The target is an N-acetyltransferase from Paenibacillus: MLLNIKSYIRKAQVAELFSYAVFPDDKSIEQAVQAYESNDAWQLYGYEDGELLVGMIGYEKSGDDLIVHHISVIPENRGLGYGRGMILEAMTKEKPKRVIAETDEEAVDFYRNIGFIVQSLGERYPGTERFRCVYEVDEAEEE

The starting binder is a 63-residue minibinder with three helices: SNREEYLRERRLRMAEKSVEYIYREVKAGRKEEAIATLEQLIEAVSDEEVLRYFRNVLEEVKQ

Predicted starting complex, target first:
């Protein structure tokens, strides 16, 4: 289940989870941490298995939109549905009309495979194609 | 460790794509813009292996 971990954002376990979601160096991880610390609307949840955080999802609710800023699962647990599970739990908690993510070519298939509509945004960072991923929430699923 | 190797490979993959972009911009006649972009990339990262790679490319492009 999702646990609010924003107040623990500087713990080593959380830094490790950021290393799987951003360019994995100290500067990029610090920038991500600071974005959460400076944005009250940004929420950060961990997915526990025992005492170990196996995944993390960071997002904000903006109107009817759930905007996913970061999502990661430790490498040993990928492909087992944790990423989809975290999105589904966030949707249950926030009850959005749409879920939106922007990602790169390494992660775009994850979103496509769980039902997001994917559109290329072209090369938005030197050498990096970006993708907008949108999931429109069915009213029946809101229940 | 497997974790460190995974992260290293990921950093190098991302860095190589950036360098491919830099050379593409130079070939397109936007050398000054490519240099400025590469200098910004060098300021944005802290990984030493990637920094060495970017600095070597910068030296080559300027010559």
């Amino acid at each position: 289940m999702l646990l609010n971990i924003k107040s623990y954002i500087r713990k080593a376990q959380v830094a490790e989870l950021f290393s799987y979601a951003v360019f994995p160096d100290d500067k990029s991880i610090e920038q991500a941490v600071q974005a959460y610390e400076s944005n009250d609307a940004w929420q950060l949840y961990g997915y526990e298995d025992g005492e170990l955080l196996v995944g993390m999802i960071g997002y904000e609710k903006s109107g009817d939109d759930l905007i996913v800023h970061h999502i990661s699962v430790i490498p040993e647990n990928r492909g087992l549905g944790y990423g989809r599970g975290m999105i589904l739990e966030a949707m249950t908690k926030e009850k959005p009309k749409r879920v939106i993510a922007e990602t790169d070519e390494e992660a775009v298939d994850f979103y496509r495979n769980i039902g997001f509509i994917v559109q290329s945004l072209g090369e938005r960072y030197p050498g990096t194609e970006r993708f907008r991923c949108v999931y429109e929430v069915d009213e029946a699923e809101e229940e | 460790s497997n974790r460190e190797e995974y992260l290293r490979e990921r950093r190098l993959r991302m860095a190589e794509k950036s360098v491919e972009y830099i050379y593409r911009e130079v070939k397109a006649g936007r050398k000054e813009e490519a240099i400025a972009t590469l200098e910004q990339l060098i300021e944005a990262v802290s990984d030493e292996e990637v920094l060495r790679y970017f600095r070597n490319v910068l030296e080559e492009v300027k010559q």

The site consists largely of target loops. F23, P24 and P126 offer nonpolar surface, while E16, D25, E76, D104, E105, E106 and E123 make the surroundings acidic. The binder lays its first helix, rich in arginine, across this site, and its second helix and the following loop reach target P126 and D25 to K27. All structures and outcomes here are computed predictions, not measurements.

Each design is compared with the parent sequence, the best one up to that point. Edits are always in the binder, and target residues are identified as such.

## Design 1: M14L and E43V

With M14L and E43V, the design ranks about level with the parent sequence, which stays in place. Leucine rests against target F23 just as methionine does. Position 43, in the second helix, hydrogen-bonds to target K27 through its backbone, so valine preserves that bond. Binder R3 gains contact with target I74, P75 and E76, without evident benefit.

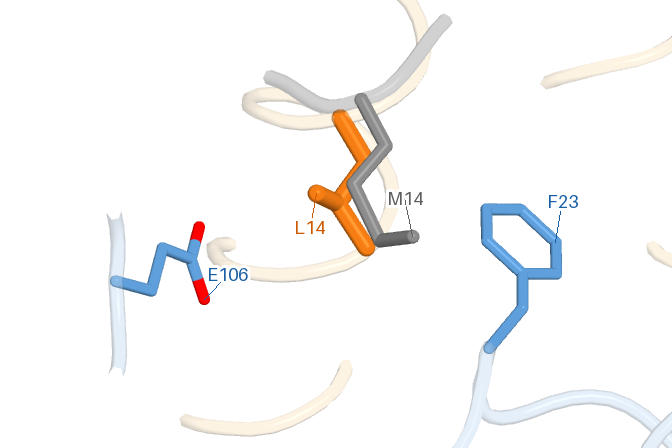
M14L beside target F23 and E106, with the old side chain gray, the new one orange and target residues blue. Only one of the repeated predictions is pictured each time, with dashes for its possible hydrogen bonds; only those that persist from model to model count as bonds in the text.

## Design 2: R3V, K17R and D47L

R3V, K17R and D47L are predicted to weaken binding greatly, and no reliable complex emerges. In the parent sequence, R3 forms a salt bridge with target E16 and a hydrogen bond with target Y20, neither of which a valine side chain can make. That loss is a plausible cause, though not an isolated one: K17R keeps the charge facing target E105, and binder D47 only grazes target D25.

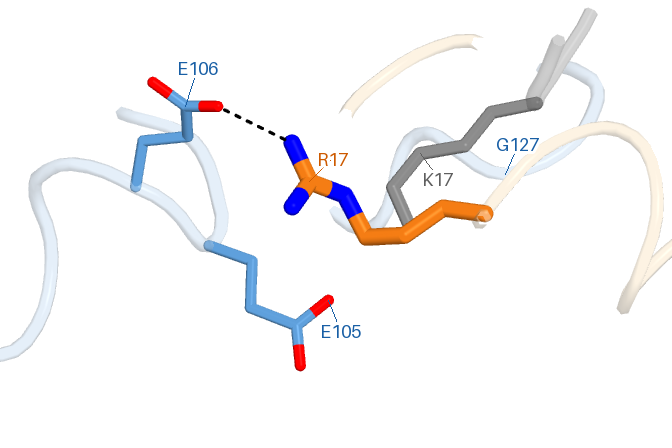
K17R with target E105, E106 and G127.

## Design 3: R10K and S46N

The pair R10K and S46N yields a far poorer predicted binder, whose placement is uncertain. Binder R10 hydrogen-bonds to the backbone of target S19 and V22 while pairing with target E106. Lysine keeps the charge but lacks the branched guanidinium group that can serve several partners at once. Binder S46 has its own hydrogen bonds to target D25, D26 and K27, so either edit could be responsible.

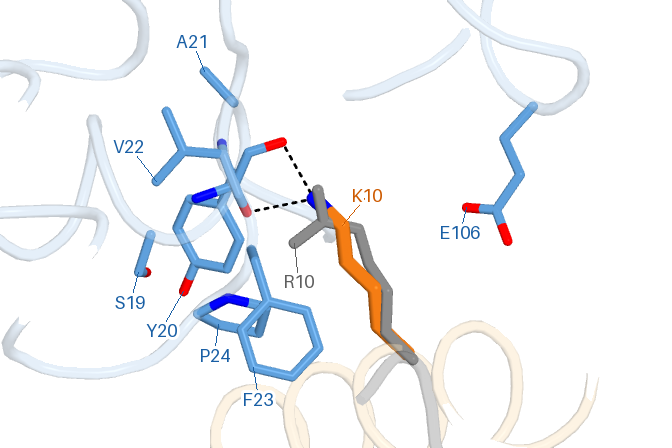
R10K with target S19 through P24 and E106.

## Design 4: L7Y, R10S and L41Y

Combining L7Y, R10S and L41Y ranks much lower, leaving no dependable structure to inspect. Serine is too short to span the partners of binder R10. The tyrosines may also crowd surfaces that leucine already covers: target S19, Y20 and P24 for position 7, and target Y125 and P126 for position 41.

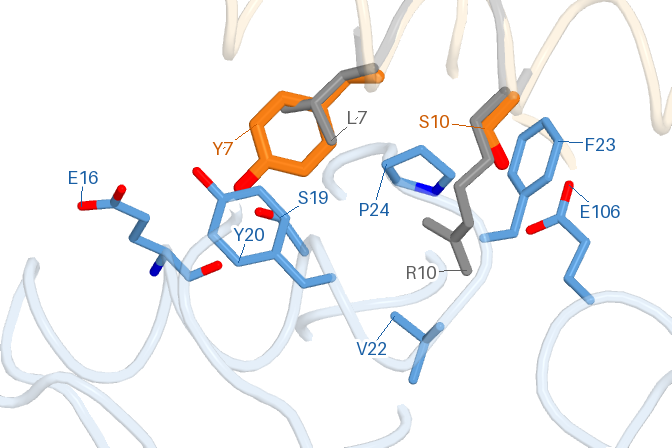
R10S and L7Y, overlaid on the parent's pose, with target E16, S19, Y20, V22, F23, P24 and E106.

## Design 5: R13Q, M14R and A44V

R13Q, M14R and A44V together rank lower. The new R14 keeps contact with target F23 and adds salt bridges to target D104 and E106, but binder Q13 gives up the bridge to target E106. Binder R10 also loses its bond to target V22, and binder V50 leaves target F23. Position 44 remains marginal. The losses appear to outweigh the new bridges, though no single edit can be blamed.

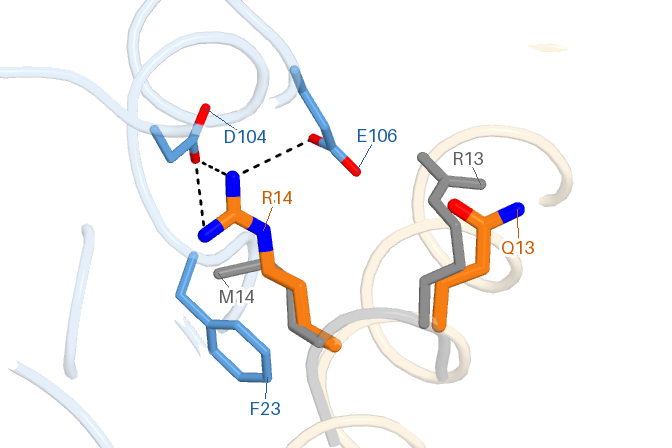
M14R and R13Q with target F23, D104 and E106.

## Design 6: R10V and V45W

Predicted binding falls sharply with R10V and V45W, and the binder finds no well-defined position. Valine removes both the charge and the side-chain hydrogen bonds of R10. In the binder's loop, tryptophan may be too bulky for the space V45 occupies against target F23.

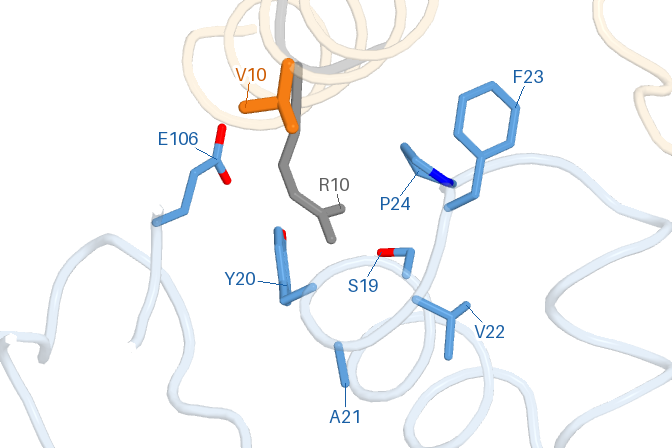
R10V, overlaid on the parent's pose, with target S19 through P24 and E106.

## Design 7: K17L, R24I and E43T

The design carrying K17L, R24I and E43T ranks far lower and cannot be placed reliably. Binder K17 and R24 pair with target E105 and E123 respectively, and the edits offer those acids only hydrocarbon. Lost charge pairing seems a likelier cause than E43T, since position 43 interacts through its backbone.

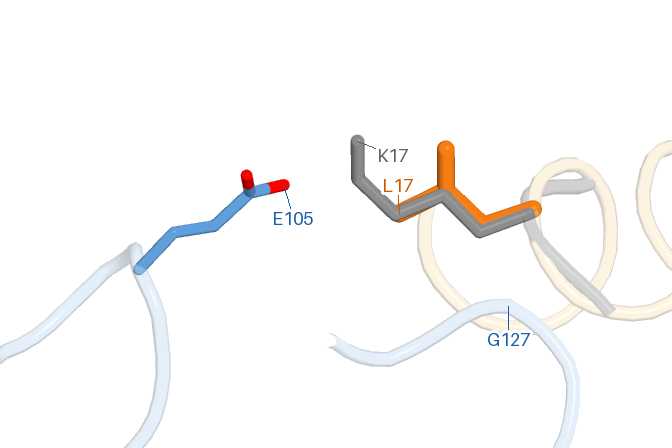
K17L, overlaid on the parent's pose, with target E105 and G127.

## Design 8: L7T and M14K

L7T and M14K are predicted to strengthen binding, and both enter the parent sequence. Lysine suits the mixed surface at position 14: its hydrocarbon stem can lie on target F23 while its charged tip bridges target D104 and E106. Arginine makes those contacts in design 5, but here binder R13 keeps its bridge too, which may explain the difference.

The smaller T7 retains target P24 and releases target S19 and Y20. Nearby, binder R3 shifts its packing from target E16 to I74 and E76, and binder Y6 settles against target R78. The share due to each edit is unknown.

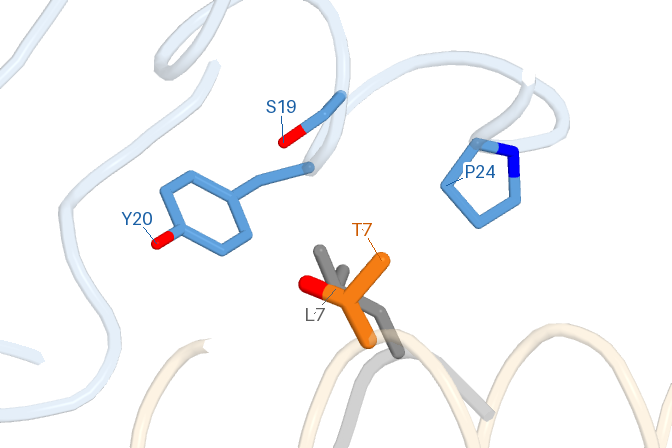
L7T with target S19, Y20 and P24.

## Design 9: E4A, Y23R and A44G

Adding E4A, Y23R and A44G gives a better predicted binder, which becomes the parent sequence. The contacts do not explain the gain. Binder positions 4 and 23 have no stable target partner before or after, and position 44 still only brushes target D25 and K27. A more positive net charge may suit the acidic site, but that is conjecture.

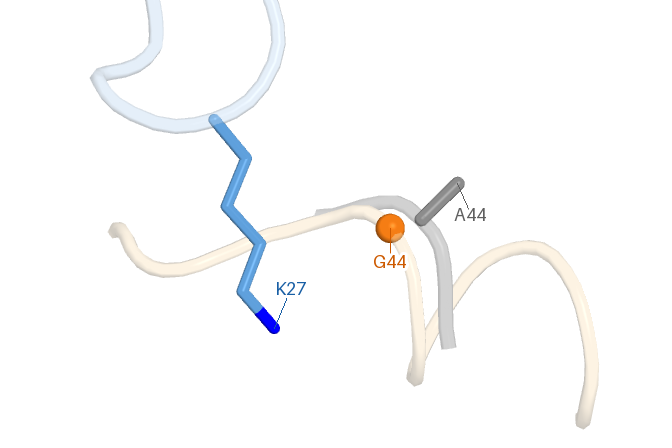
A44G beside target K27.

## Design 10: R3N, R11H and Y21M

R3N, R11H and Y21M rank far below the parent sequence, with no trustworthy bound structure. They alter contacts all along the first helix. Binder R3 bridges target E16 and E76, binder R11 lies over target F23 and P24 and bonds to the latter's backbone, and binder Y21 covers target E123, P126 and G127. The replacements probably sacrifice reach, charge and flat aromatic surface.

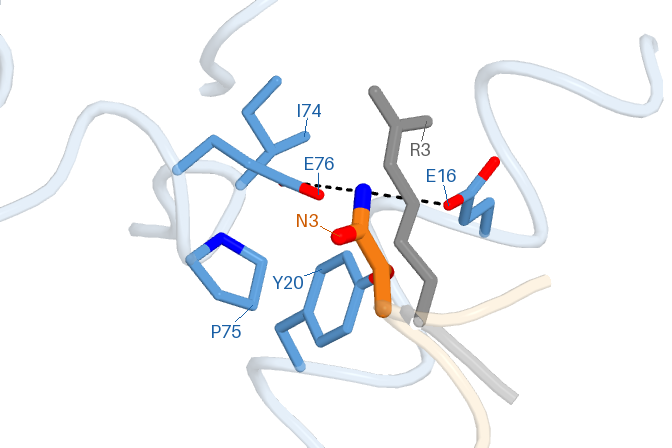
R3N with target E16, Y20, I74, P75 and E76.

## Design 11: R3Y, S18E and Y21R

A much poorer predicted binder results from R3Y, S18E and Y21R. Its docking is unresolved, so only the old contacts offer clues. Tyrosine cannot replace the salt bridges of binder R3. Glutamate cannot normally donate the hydrogen bond that binder S18 gives the backbone of target P126, and Y21R removes a ring from the same target loop.

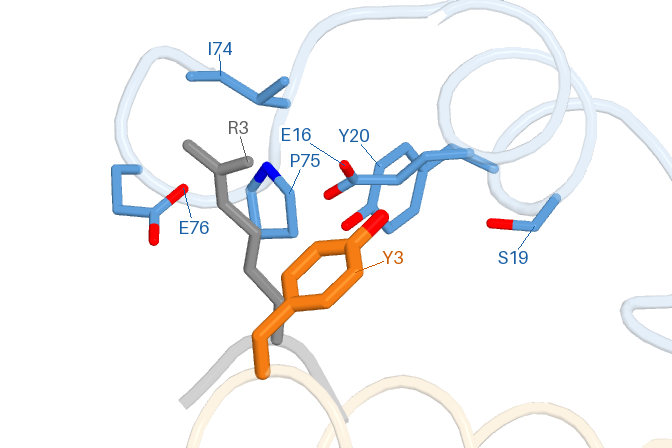
R3Y, overlaid on the parent's pose, with target E16, S19, Y20, I74, P75 and E76.

## Design 12: Y6E and S46G

Y6E and S46G are predicted to weaken binding severely. Binder Y6 nestles against target Y20, P75 and R78 and hydrogen-bonds to the last. Glutamate holds no steady contact there, despite the nearby arginine. Binder G46 keeps the backbone bond to target D25 but loses serine's side-chain bond to it and the packing against target K27.

The disturbance spreads: binder R3 leaves target I74, and binder R10, though gaining contact with target P24, loses its bond to target V22 and its packing against target E106. The original residues may therefore help seat these arginines.

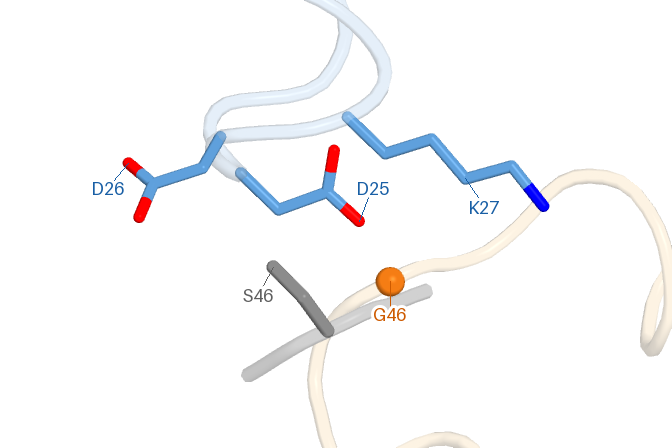
S46G with target D25, D26 and K27.

## Design 13: Y21S, R24G and V45E

With Y21S, R24G and V45E, the ranking drops steeply and no convincing complex is predicted. Binder Y21 and R24 both engage target E123, by packing and by charge, and both side chains are cut back. Glycine may also loosen the helix. V45E brings an acid to a nonpolar contact with target F23, another possible cost.

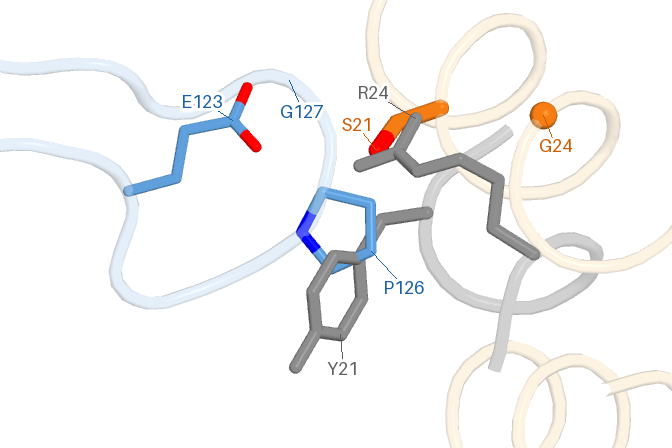
Y21S and R24G with target E123, P126 and G127.

## Design 14: S18T, D47N and F54W

S18T, D47N and F54W rank higher and are carried into the parent sequence. The contacts offer no clear reason. Binder T18 only skims target P126, losing serine's hydrogen bond, and binder V45 loosens from target F23. Binder N47 keeps the backbone bond to target D25, while position 54, in the third helix, has no lasting target contact. Reduced repulsion near target D25 and better packing within the binder are both possible.

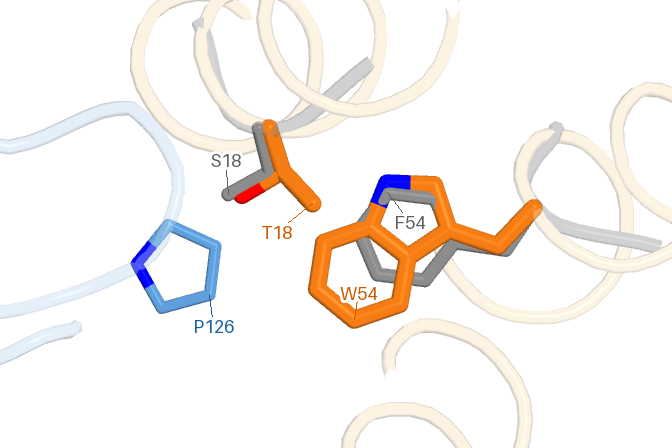
S18T and F54W, shown with target P126.

## Design 15: L41Q, V45A and N47T

L41Q, V45A and N47T make a far poorer predicted binder with no settled orientation. Glutamine puts a polar amide where binder L41 meets the nonpolar ring of target P126. Binder V45 now touches the target only lightly, and binder N47 bonds through its backbone, so any harm from those two edits may come through the shape of the loop.

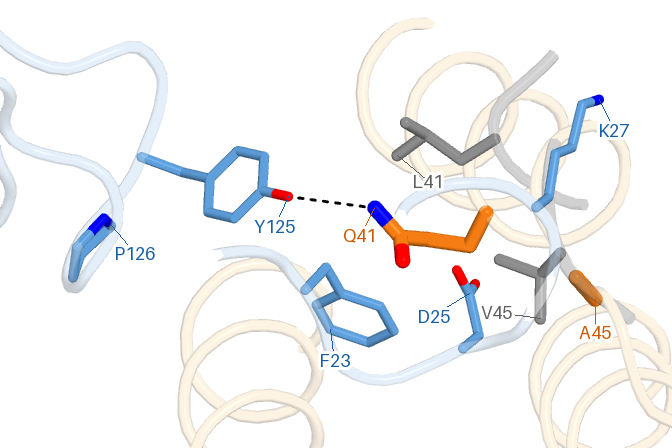
L41Q and V45A with target F23, D25, K27, Y125 and P126.

## Design 16: Y6E, K14P and N47D

Y6E, K14P and N47D rank much lower, and the bound arrangement is indeterminate. Proline removes the bridges from binder K14 to target D104 and E106 and probably distorts the first helix. Y6E again takes the ring away from target Y20, P75 and R78, and N47D restores a negative charge beside target D25. These effects cannot be separated.

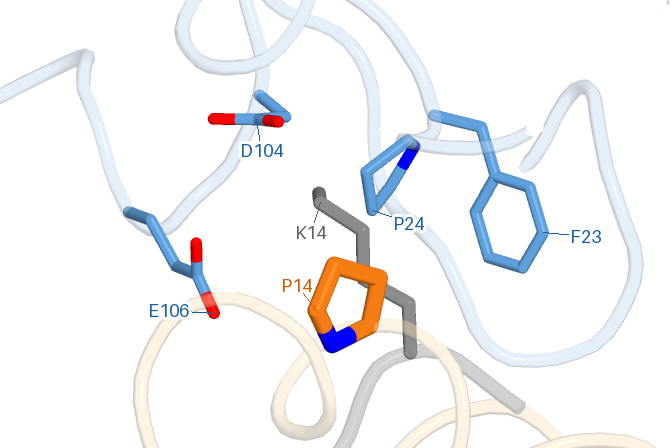
K14P with target F23, P24, D104 and E106.

## The resulting binder and its site

Design 14 is the best overall and ranks far above the start, with a confidently predicted interface. It carries E4A, L7T, M14K, S18T, Y23R, A44G, D47N and F54W.

Its sequence is: SNRAEYTRERRLRKAEKTVEYIRREVKAGRKEEAIATLEQLIEGVSNEEVLRYWRNVLEEVKQ

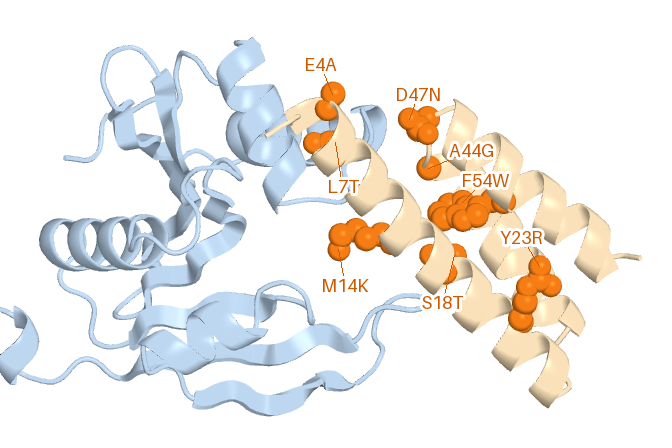
The whole final complex, with the target pale blue, the binder pale orange and side chains that differ from the start as orange spheres.

The predictions favor a helix that presents long, positive side chains to the target's acids: binder R3 to target E16 and E76, binder R10 and R13 to target E106, and binder R24 to target E123. Arginine at binder positions 10 and 11 also bonds to the target backbone, and lysine at 14 serves target F23, D104 and E106 together.

Around these charges, the favored designs keep aromatic and nonpolar contacts: binder Y6 against target Y20, P75 and R78, binder Y21 and L41 against target P126, and binder V50 against target F23. In the binder's loop they keep a small hydrogen-bonding serine at 46, facing target D25.

Because every design combines edits, these preferences are inferences. The predictions argue against stripping positive charge from the contact face, replacing R10 even with lysine, losing either interface tyrosine, adding bulk or polarity at positions 41 and 45, and putting proline in the first helix.